The starting design was a 64-residue minibinder, an extended loop followed by two helices, modelled against a bacterial hydrogenase maturation protease. All structures and outcomes described here were computed, and none was measured.

Target sequence: MNPDNESPFDALYAAEVMVLGIGCILYSDEGFGVRVVEKMEKQYEFSDNVLLVDGGVLGVNLLGVISKPEHLIVVDAIRNKGNPGDLYRLEGDAIPDRIRAKNSLHQVDFLEALTLCKALDKVPKTVIIGVEPQDIDTQSLELTPPVQARVDPVIEMVLVELDRLGVSYKKGITDNVSCNPLQNNPH

Starting design: PIHYSRPFLRLTPEQQAEAVRVFGETLERTGDKDEAVRAYNELYSRYMAENAVALRAELARRAQ

Computed backbone of the complex, before any changes:
Amino acid sequence: MNPDNESPFDALYAAEVMVLGIGCILYSDEGFGVRVVEKMEKQYEFSDNVLLVDGGVLGVNLLGVISKPEHLIVVDAIRNKGNPGDLYRLEGDAIPDRIRAKNSLHQVDFLEALTLCKALDKVPKTVIIGVEPQDIDTQSLELTPPVQARVDPVIEMVLVELDRLGVSYKKGITDNVSCNPLQNNPH
Amino acid sequence: PIHYSRPFLRLTPEQQAEAVRVFGETLERTGDKDEAVRAYNELYSRYMAENAVALRAELARRAQ
């Protein structure tokens, strides 16, 4: 793929660190990654070097998104023959083998995007944080109870990754209808 | 000093509702889940690309 001609995301801001939720919110636990990122945005503010992304069902268009950051933290539902709610952390060269073994379509598209990033010498340093789903087939906007129970623990796991990267963040209030300001109170 | 914000690339609530509506209408009209998913994904991707442009412009403006 030639990035000059084929990425609808050429204009996307290139934050140093990206937190990417993937999966389809139409099919119950398949939306887990997106739900985690949504809740993080409501509960936290981040230093200017962080971008949260609802990567949802972008598929191969993820190339234009994940080629931007230096560091990528992906949140997703990952079938790994565990019990619903089991948590996983994948890093480094283990990611392609682990993902290919699971036969999830959006994870295959993510691997294709990573492979293209390697061909373009733009591969981010990637960690995937996952949950074992209970149901990814029922058309529902709701997570199943065991998976819903893991949203907060997975947010904590993402914050640990941000800590390892030296990223600053603080707890905030997002219940009001307010803009996403680039600046909060200067100190 | 550290500046804090919540930059989040996503569909707006209106865009998300439209994508869900297109999925449902396509599925009802055709009975074909794969076609409905393709229609949803295409619209989702279009909105996300538009929103990427808008987000970059907003962040650039606020940095001034």

The binder's loop lay alongside the target's strands, where its Ser5, Pro7 and Leu9 made backbone hydrogen bonds with target Phe46, Leu52 and Asp54. Its first helix touched target Ile25 to Tyr27, and its second ran across the target loops bearing Gly55 to Leu58 and Pro8 to Tyr13. Each trial was compared with the best design so far, the working design.

Trial 1 combined p.His3Arg and p.Leu59Arg. Binder His3, in the loop, had touched target Asp48, and binder Leu59, in the second helix, target Tyr13. With both mutations, binding was predicted to be better, and they were carried forward. Arg3 only grazed the target, whereas Arg59 kept target Tyr13 and hydrogen-bonded to the backbone of target Asp48. A long, basic side chain plausibly suited this acidic spot, although neither mutation was tested alone.

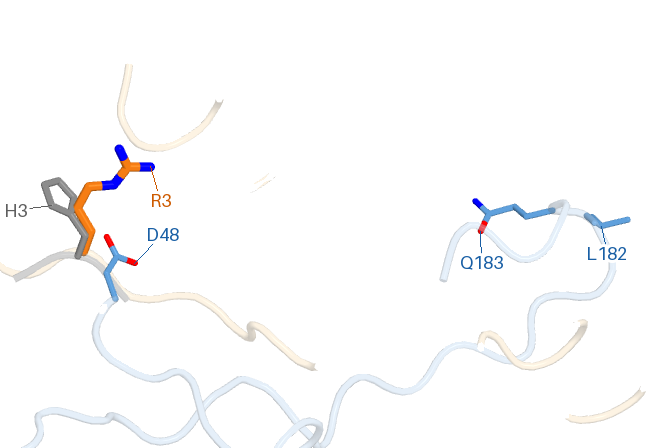
The p.His3Arg site with target Asp48, Leu182 and Gln183, showing the old side chain in gray, the new in orange and target residues in blue. Throughout, dashed lines are the polar contacts of just the one model drawn; the description keeps to bonds found in a majority of the models.

Trial 2 made p.Ile2Val and p.Tyr4Glu in the loop. Binder Ile2 had rested on target Ser47 and Ser168, and binder Tyr4 on target Glu45, Phe46 and Ser168 to Lys170. Our calculations indicated that the pair disfavored complex formation. Neither new residue held a lasting contact, and binder Ser5 lost its backbone bond. Smaller side chains, with a negative charge near target Glu45, probably loosened this end of the loop.

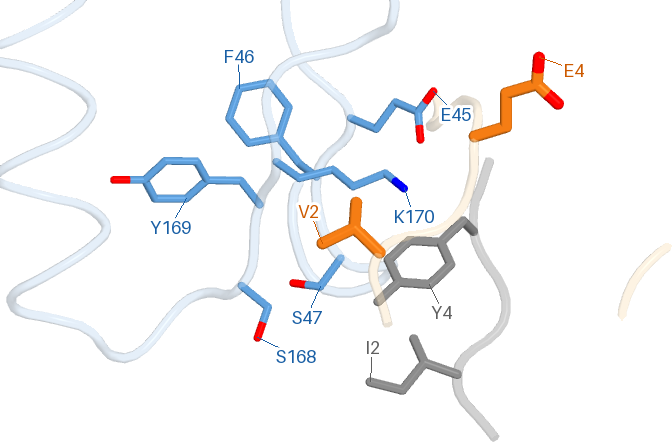
Mutations p.Tyr4Glu and p.Ile2Val near target Glu45, Phe46 and Ser168, with the old binder overlaid on the new pose.

Trial 3 tested p.Leu9Val, at a loop residue that had touched target Leu12 and Val53. The verdict was that it probably made a worse binder. Valine kept the backbone bonds but exchanged target Val53 for Leu51, suggesting that leucine's longer reach filled this hydrophobic patch better.

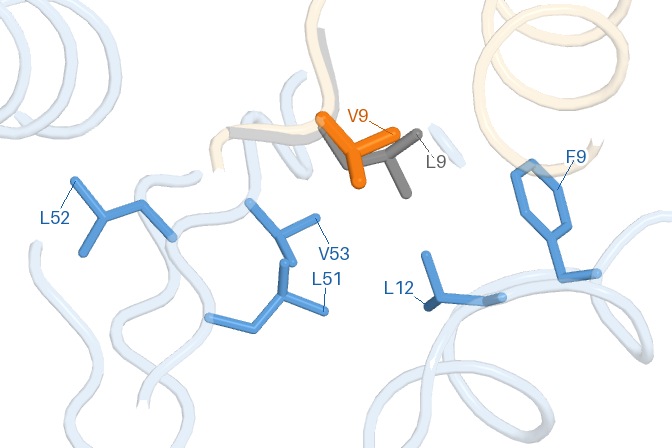
The p.Leu9Val site with target Leu12, Leu51 and Val53.

Trial 4 introduced p.Ser5Gly, p.Pro7Phe and p.Phe8Met. The serine had bonded to target Phe46, the proline had met target Leu51 and Leu52, and the phenylalanine had covered target Val37, Glu38, Glu41 and Leu52 to Asp54. With these mutations, predicted binding improved, and all three entered the working design. The backbone bonds persisted, Phe7 gave up target Leu51, and Met8 gave up only target Val53. Binder Arg3 gained a backbone bond to target Asp48, and binder Leu9 reached target Phe9. A more flexible loop may have settled better along the strands, but the credit could not be divided.

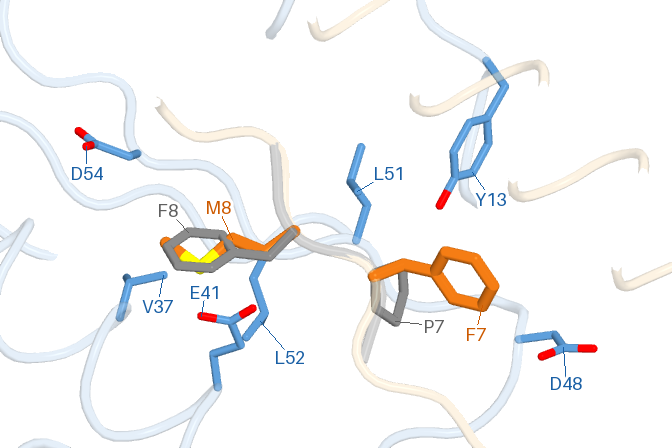
Mutations p.Phe8Met and p.Pro7Phe with target Val37, Glu41, Leu51 and Leu52.

Trial 5 paired p.Met8Phe with p.Arg10His. Binder Met8 had lain between the target's Val37 helix and Leu52 strand, and binder Arg10, also in the loop, had formed a salt bridge with target Glu41. Binding was expected to be poorer with this pair. Phe8 regained target Val53, but His10 merely brushed target Asp54. Histidine is shorter and mostly uncharged, so the lost salt bridge was a plausible contributor.

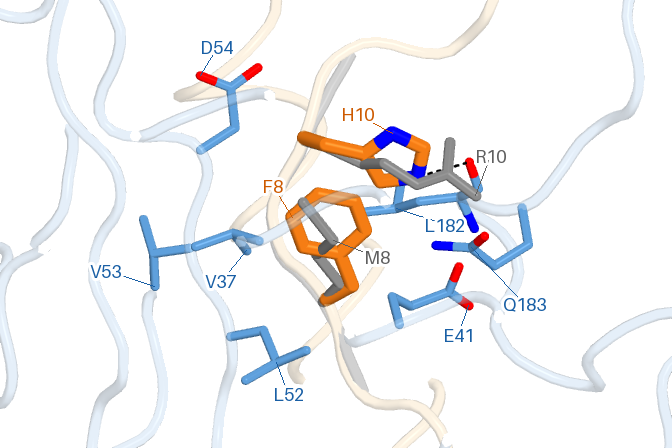
Mutations p.Met8Phe and p.Arg10His with target Glu41, Val53 and Asp54.

Trial 6 made p.Val53Glu in the second helix, where the valine had scarcely reached target Ala11. The calculations indicated a roughly neutral effect on complex formation, and the mutation was not kept. Glutamate leaned on target Ala11, and binder Arg62 gained a salt bridge to target Asp48. The position was probably too peripheral to matter much.

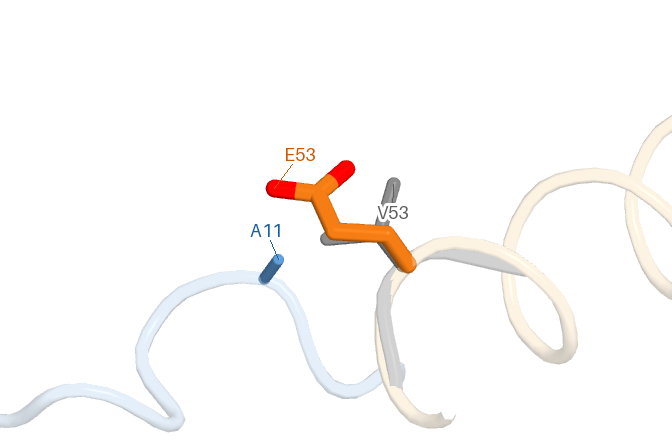
The p.Val53Glu site beside target Ala11.

Trial 7 combined p.Arg3Ser, p.Arg6Met and p.Leu55Phe. Binder Arg3 had paired its backbone with target Asp48, binder Arg6 had hydrogen-bonded to the backbone of target Glu41 and Tyr44, and binder Leu55, in the second helix, had touched target Tyr13. This variant was judged a probably worse binder. Ser3 still held target Asp48 and Phe55 shifted to target Leu51, but Met6 found no stable partner, and binder Gly5 lost its backbone bond. Methionine cannot donate arginine's side-chain hydrogen bonds, which may have unfastened the loop.

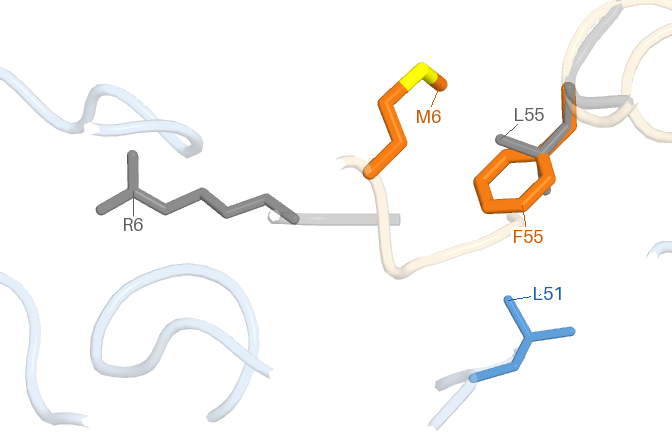
Mutations p.Arg6Met and p.Leu55Phe with target Leu51, the old binder superimposed on the new pose.

Trial 8 tested p.Phe7Leu with p.Arg59Leu. The phenylalanine had made a backbone bond with target Leu52, and the arginine had engaged target Tyr13 and Asp48. Here, modelled binding suffered. Leu7 kept its bond and added target Leu51, while Leu59 moved to target Ala11 and Leu12, and other second-helix residues lost contact with target Phe9. Losing the polar link from position 59 to target Asp48 possibly let the helix shift.

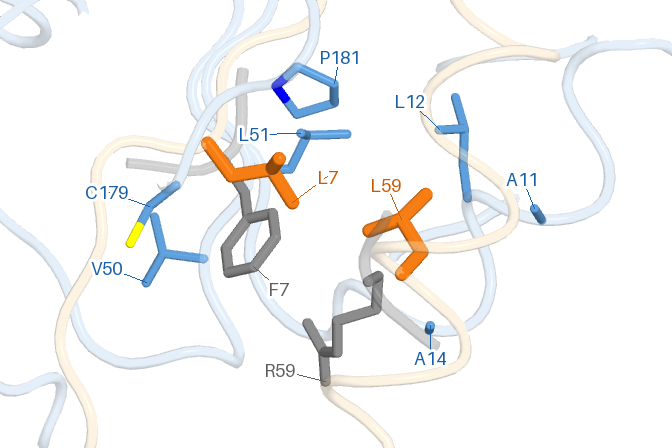
Mutations p.Phe7Leu and p.Arg59Leu with target Ala11, Leu12 and Leu51.

Trial 9 made p.Arg56Ile, at a second-helix residue lying against target Ala11. With isoleucine there, binding was predicted to be poorer. It still touched target Ala11, although binder Arg59 no longer rested against target Asp48. The contacts offered no clear explanation.

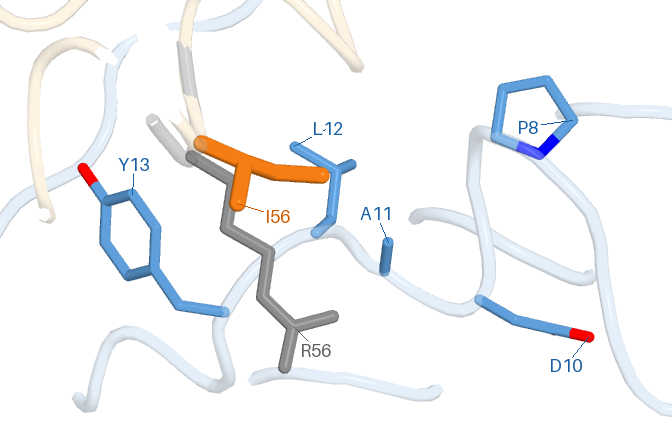
The p.Arg56Ile site with target Asp10, Ala11 and Leu12.

Trial 10 introduced p.Arg10Pro, p.Met48His and p.Arg59Ile. Binder Arg10 had paired with target Glu41, binder Met48 in the second helix had touched target Phe9 and Leu58, and binder Arg59 had held target Tyr13 and Asp48. Our calculations indicated that the set strongly disfavored complex formation. No reliable pose emerged, so new contacts could not be read. Removing two polar anchors while making a hydrophobic contact more polar may have been too much at once.

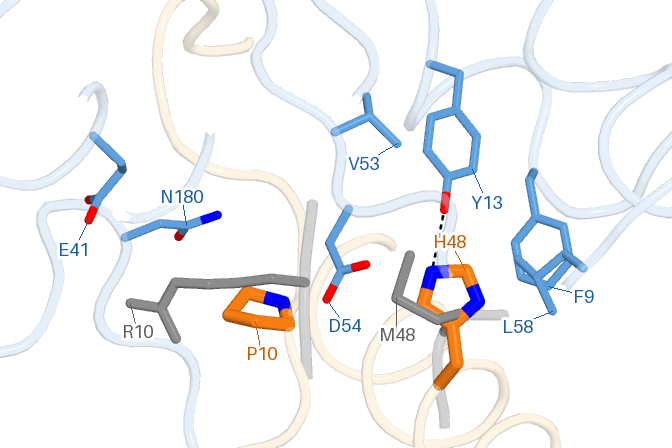
Mutations p.Arg10Pro and p.Met48His with target Phe9, Glu41 and Leu58.

Trial 11 tested p.Tyr44Phe in the second helix. The tyrosine had lain on the target's Asp54 to Leu58 segment, hydrogen-bonding to its Asp54 and Gly56. The assessment was a probably better binder, and the mutation was kept. Phenylalanine gave up those bonds but covered the whole segment, now including target Gly55. Elsewhere, binder Leu55 reached target Pro181, and binder Arg62 paired with target Asp48. Burying a hydroxyl means stripping away its water, and the tyrosine's bonds perhaps had not repaid that cost.

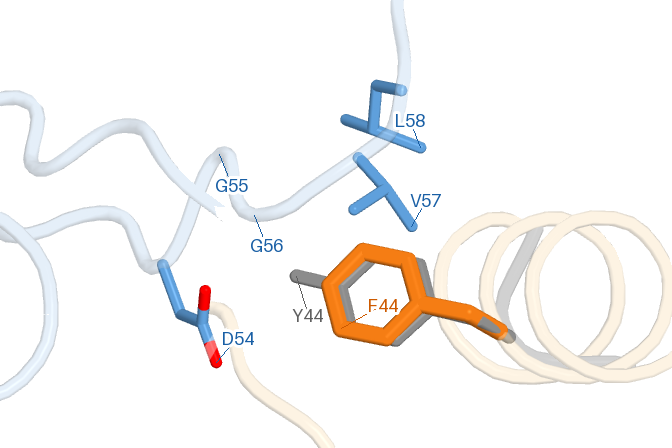
The p.Tyr44Phe site with target Asp54 through Leu58.

Trial 12 made p.Arg59Lys. By now the arginine touched target Tyr13 and held target Asp48 through both a salt bridge and a bond to its backbone. Predicted binding was essentially unaffected, and arginine stayed. Lysine kept the tyrosine contact and the hydrogen bond without the salt bridge, suggesting that the bridge was dispensable.

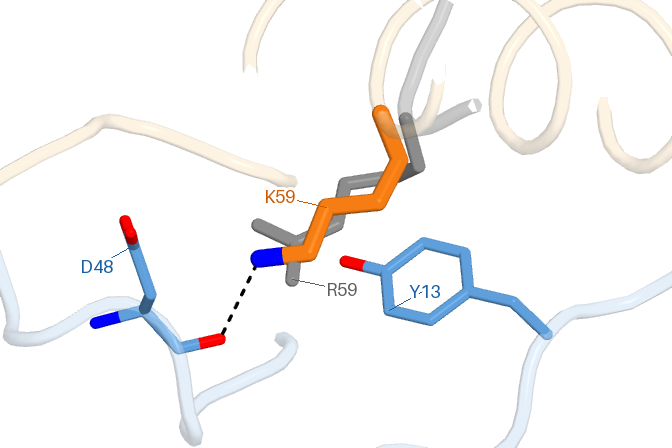
The p.Arg59Lys site with target Tyr13 and Asp48.

Trial 13 combined p.Arg6Tyr, p.Phe7Tyr and p.Ala52Thr. Binder Arg6 had bonded to the backbone of target Glu41, Lys42, Tyr44 and Gly172. The phenylalanine had met target Leu52 and Cys179, and the alanine, in the second helix, target Phe9 and Leu12. With these mutations, binding was expected to be poorer. Tyr7 kept the old contacts and Thr52 added target Ala11, but Tyr6 bonded only to target Glu41. A single hydroxyl probably could not replace arginine's spread of hydrogen-bond donors.

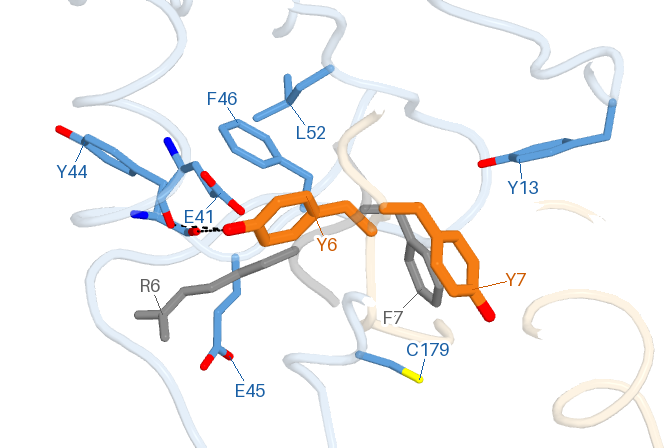
Mutations p.Arg6Tyr and p.Phe7Tyr with target Glu41, Tyr44, Leu52 and Cys179.

Trial 14 introduced p.Ile2Gln, p.Tyr4Val and p.Asn41Phe. The isoleucine and tyrosine had covered target Glu45 to Ser47 and Ser168 to Lys170, while the asparagine, in the second helix, had touched target Val57. According to the calculations, the set disfavored complex formation. Phe41 kept target Val57, but Gln2 and Val4 no longer reached target Ser168 or Tyr169. As in trial 2, this surface seemed to prefer bulky, largely hydrophobic cover.

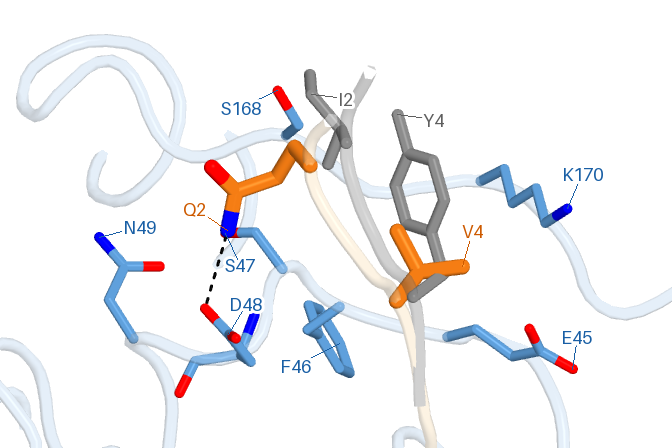
Mutations p.Tyr4Val and p.Ile2Gln with target Glu45, Ser47, Ser168 and Lys170.

Trial 15 paired p.Arg10Lys with p.Phe44Trp. The arginine had linked target Glu41 with the target's tail, Leu182 to Asn184, and the phenylalanine had covered target Asp54 to Leu58. The prediction pointed to a worse binder. Lys10 kept the salt bridge but lost the hydrogen bonds to the tail. Trp44 touched the same residues as before, while binder Met48 lost target Leu58. Either lysine's narrower bonding or crowding by the larger ring could have been responsible.

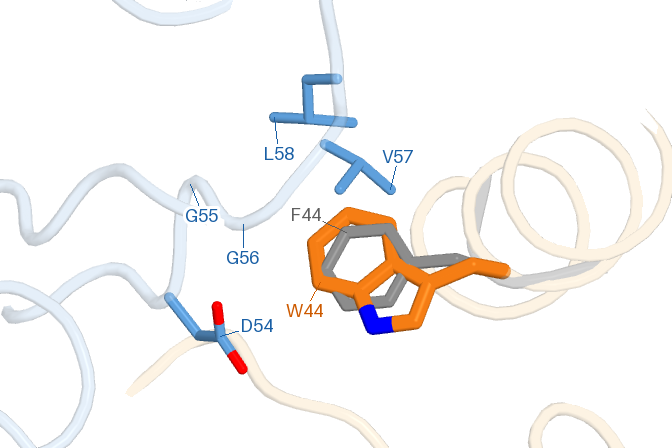
The p.Phe44Trp site with target Asp54 through Leu58.

Trial 16 restored three starting residues through p.Gly5Ser, p.Met8Phe and p.Phe44Tyr. The glycine had bonded to target Phe46, the methionine had sat between target Val37 and Leu52, and the phenylalanine had lain over target Asp54 to Leu58. With these reversions, computed binding suffered. Ser5 added a hydrogen bond to target Asp48, and binder Phe8 and Tyr44 recovered target Val53 and the hydroxyl bonds, respectively. However, binder Arg6 and Phe7 lost their hold on the target's tail, which may have outweighed those gains.

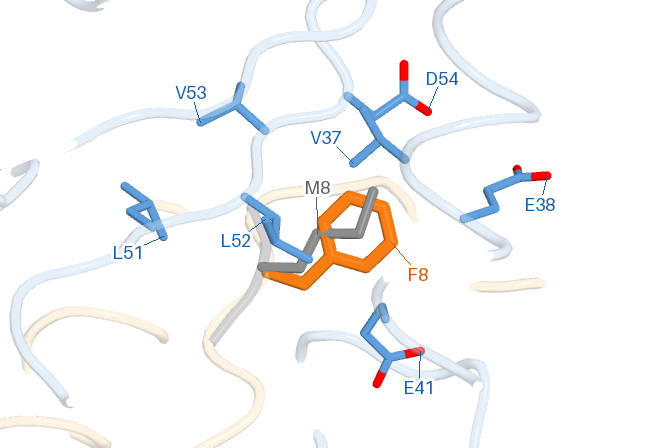
The p.Met8Phe site with target Val37, Glu41, Leu52 and Val53.

Trial 17 tested p.Tyr4Thr with p.Arg10Trp. The tyrosine had spanned the target strands around Phe46 and Tyr169, and the arginine had held target Glu41 and the tail. With both replaced, binding was predicted to be far poorer. The binder could not be placed with confidence, possibly because its loop had lost an anchor near each end.

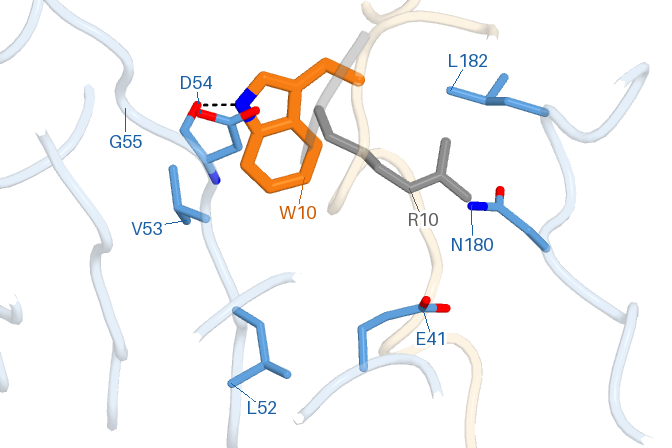
The p.Arg10Trp site with target Glu41, Asp54 and Leu182.

Trial 18 made p.Tyr40Phe, p.Leu55Phe and p.Arg59Lys in the second helix. The tyrosine had touched target Leu26 and Val57, the leucine target Tyr13 and Pro181, and the arginine target Tyr13 and Asp48. Our calculations indicated that the combination disfavored complex formation. Phe40 kept the old contacts, Phe55 exchanged target Pro181 for Leu51, and Lys59 lacked the salt bridge. Since lysine alone had been neutral, suspicion fell on the other mutations, perhaps the bulkier Phe55 disturbing the target's tail.

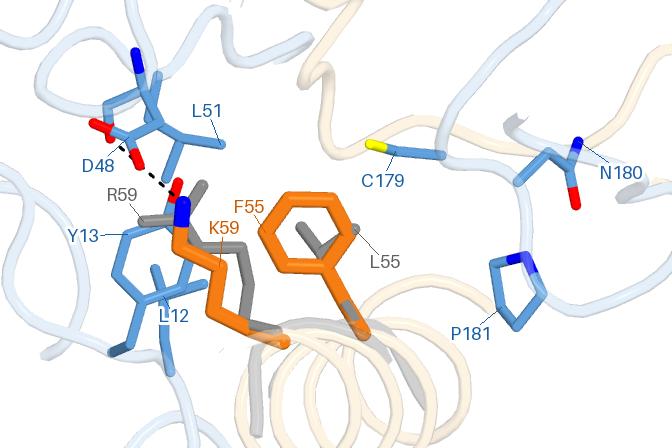
Mutations p.Leu55Phe and p.Arg59Lys with target Tyr13, Asp48, Leu51 and Pro181.

The best design overall came from trial 11 and was predicted to bind far better than the start, with a confidently modelled interface. It carried p.His3Arg, p.Ser5Gly, p.Pro7Phe, p.Phe8Met, p.Tyr44Phe and p.Leu59Arg.

Final design: PIRYGRFMLRLTPEQQAEAVRVFGETLERTGDKDEAVRAYNELFSRYMAENAVALRAERARRAQ

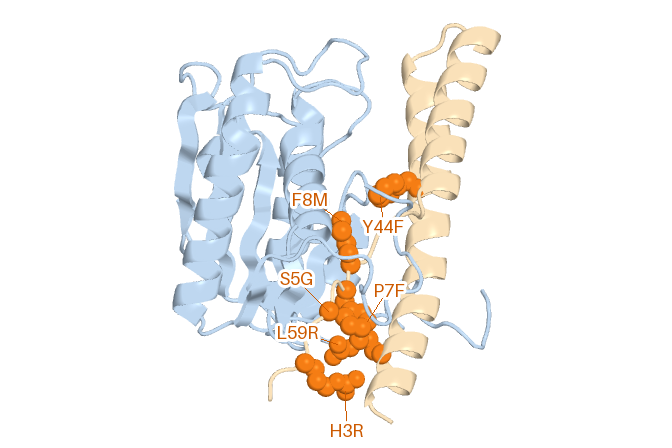
The whole final complex, with the target pale blue, the binder pale orange and side chains that differ from the start as orange spheres.

For this target, the predictions favored a binder loop whose backbone paired with target Phe46, Asp48, Leu52 and Asp54. Within that loop they favored bulky Ile2 and Tyr4 over the strands, leucine's reach at position 9, and arginines at 6 and 10 to link the region around target Glu41 with the target's tail. Binder Gly5, Phe7 and Met8 were supported as a group. On the second helix, they favored phenylalanine at 44, arginine over isoleucine at 56, and a long basic residue at 59 facing target Tyr13 and Asp48, with less direct support for Met48 and Leu55. They disfavored variants that shrank the loop's hydrophobic side chains, replaced its arginines at 6 or 10, or enlarged positions 44 or 55, although most of that evidence came from combined mutations.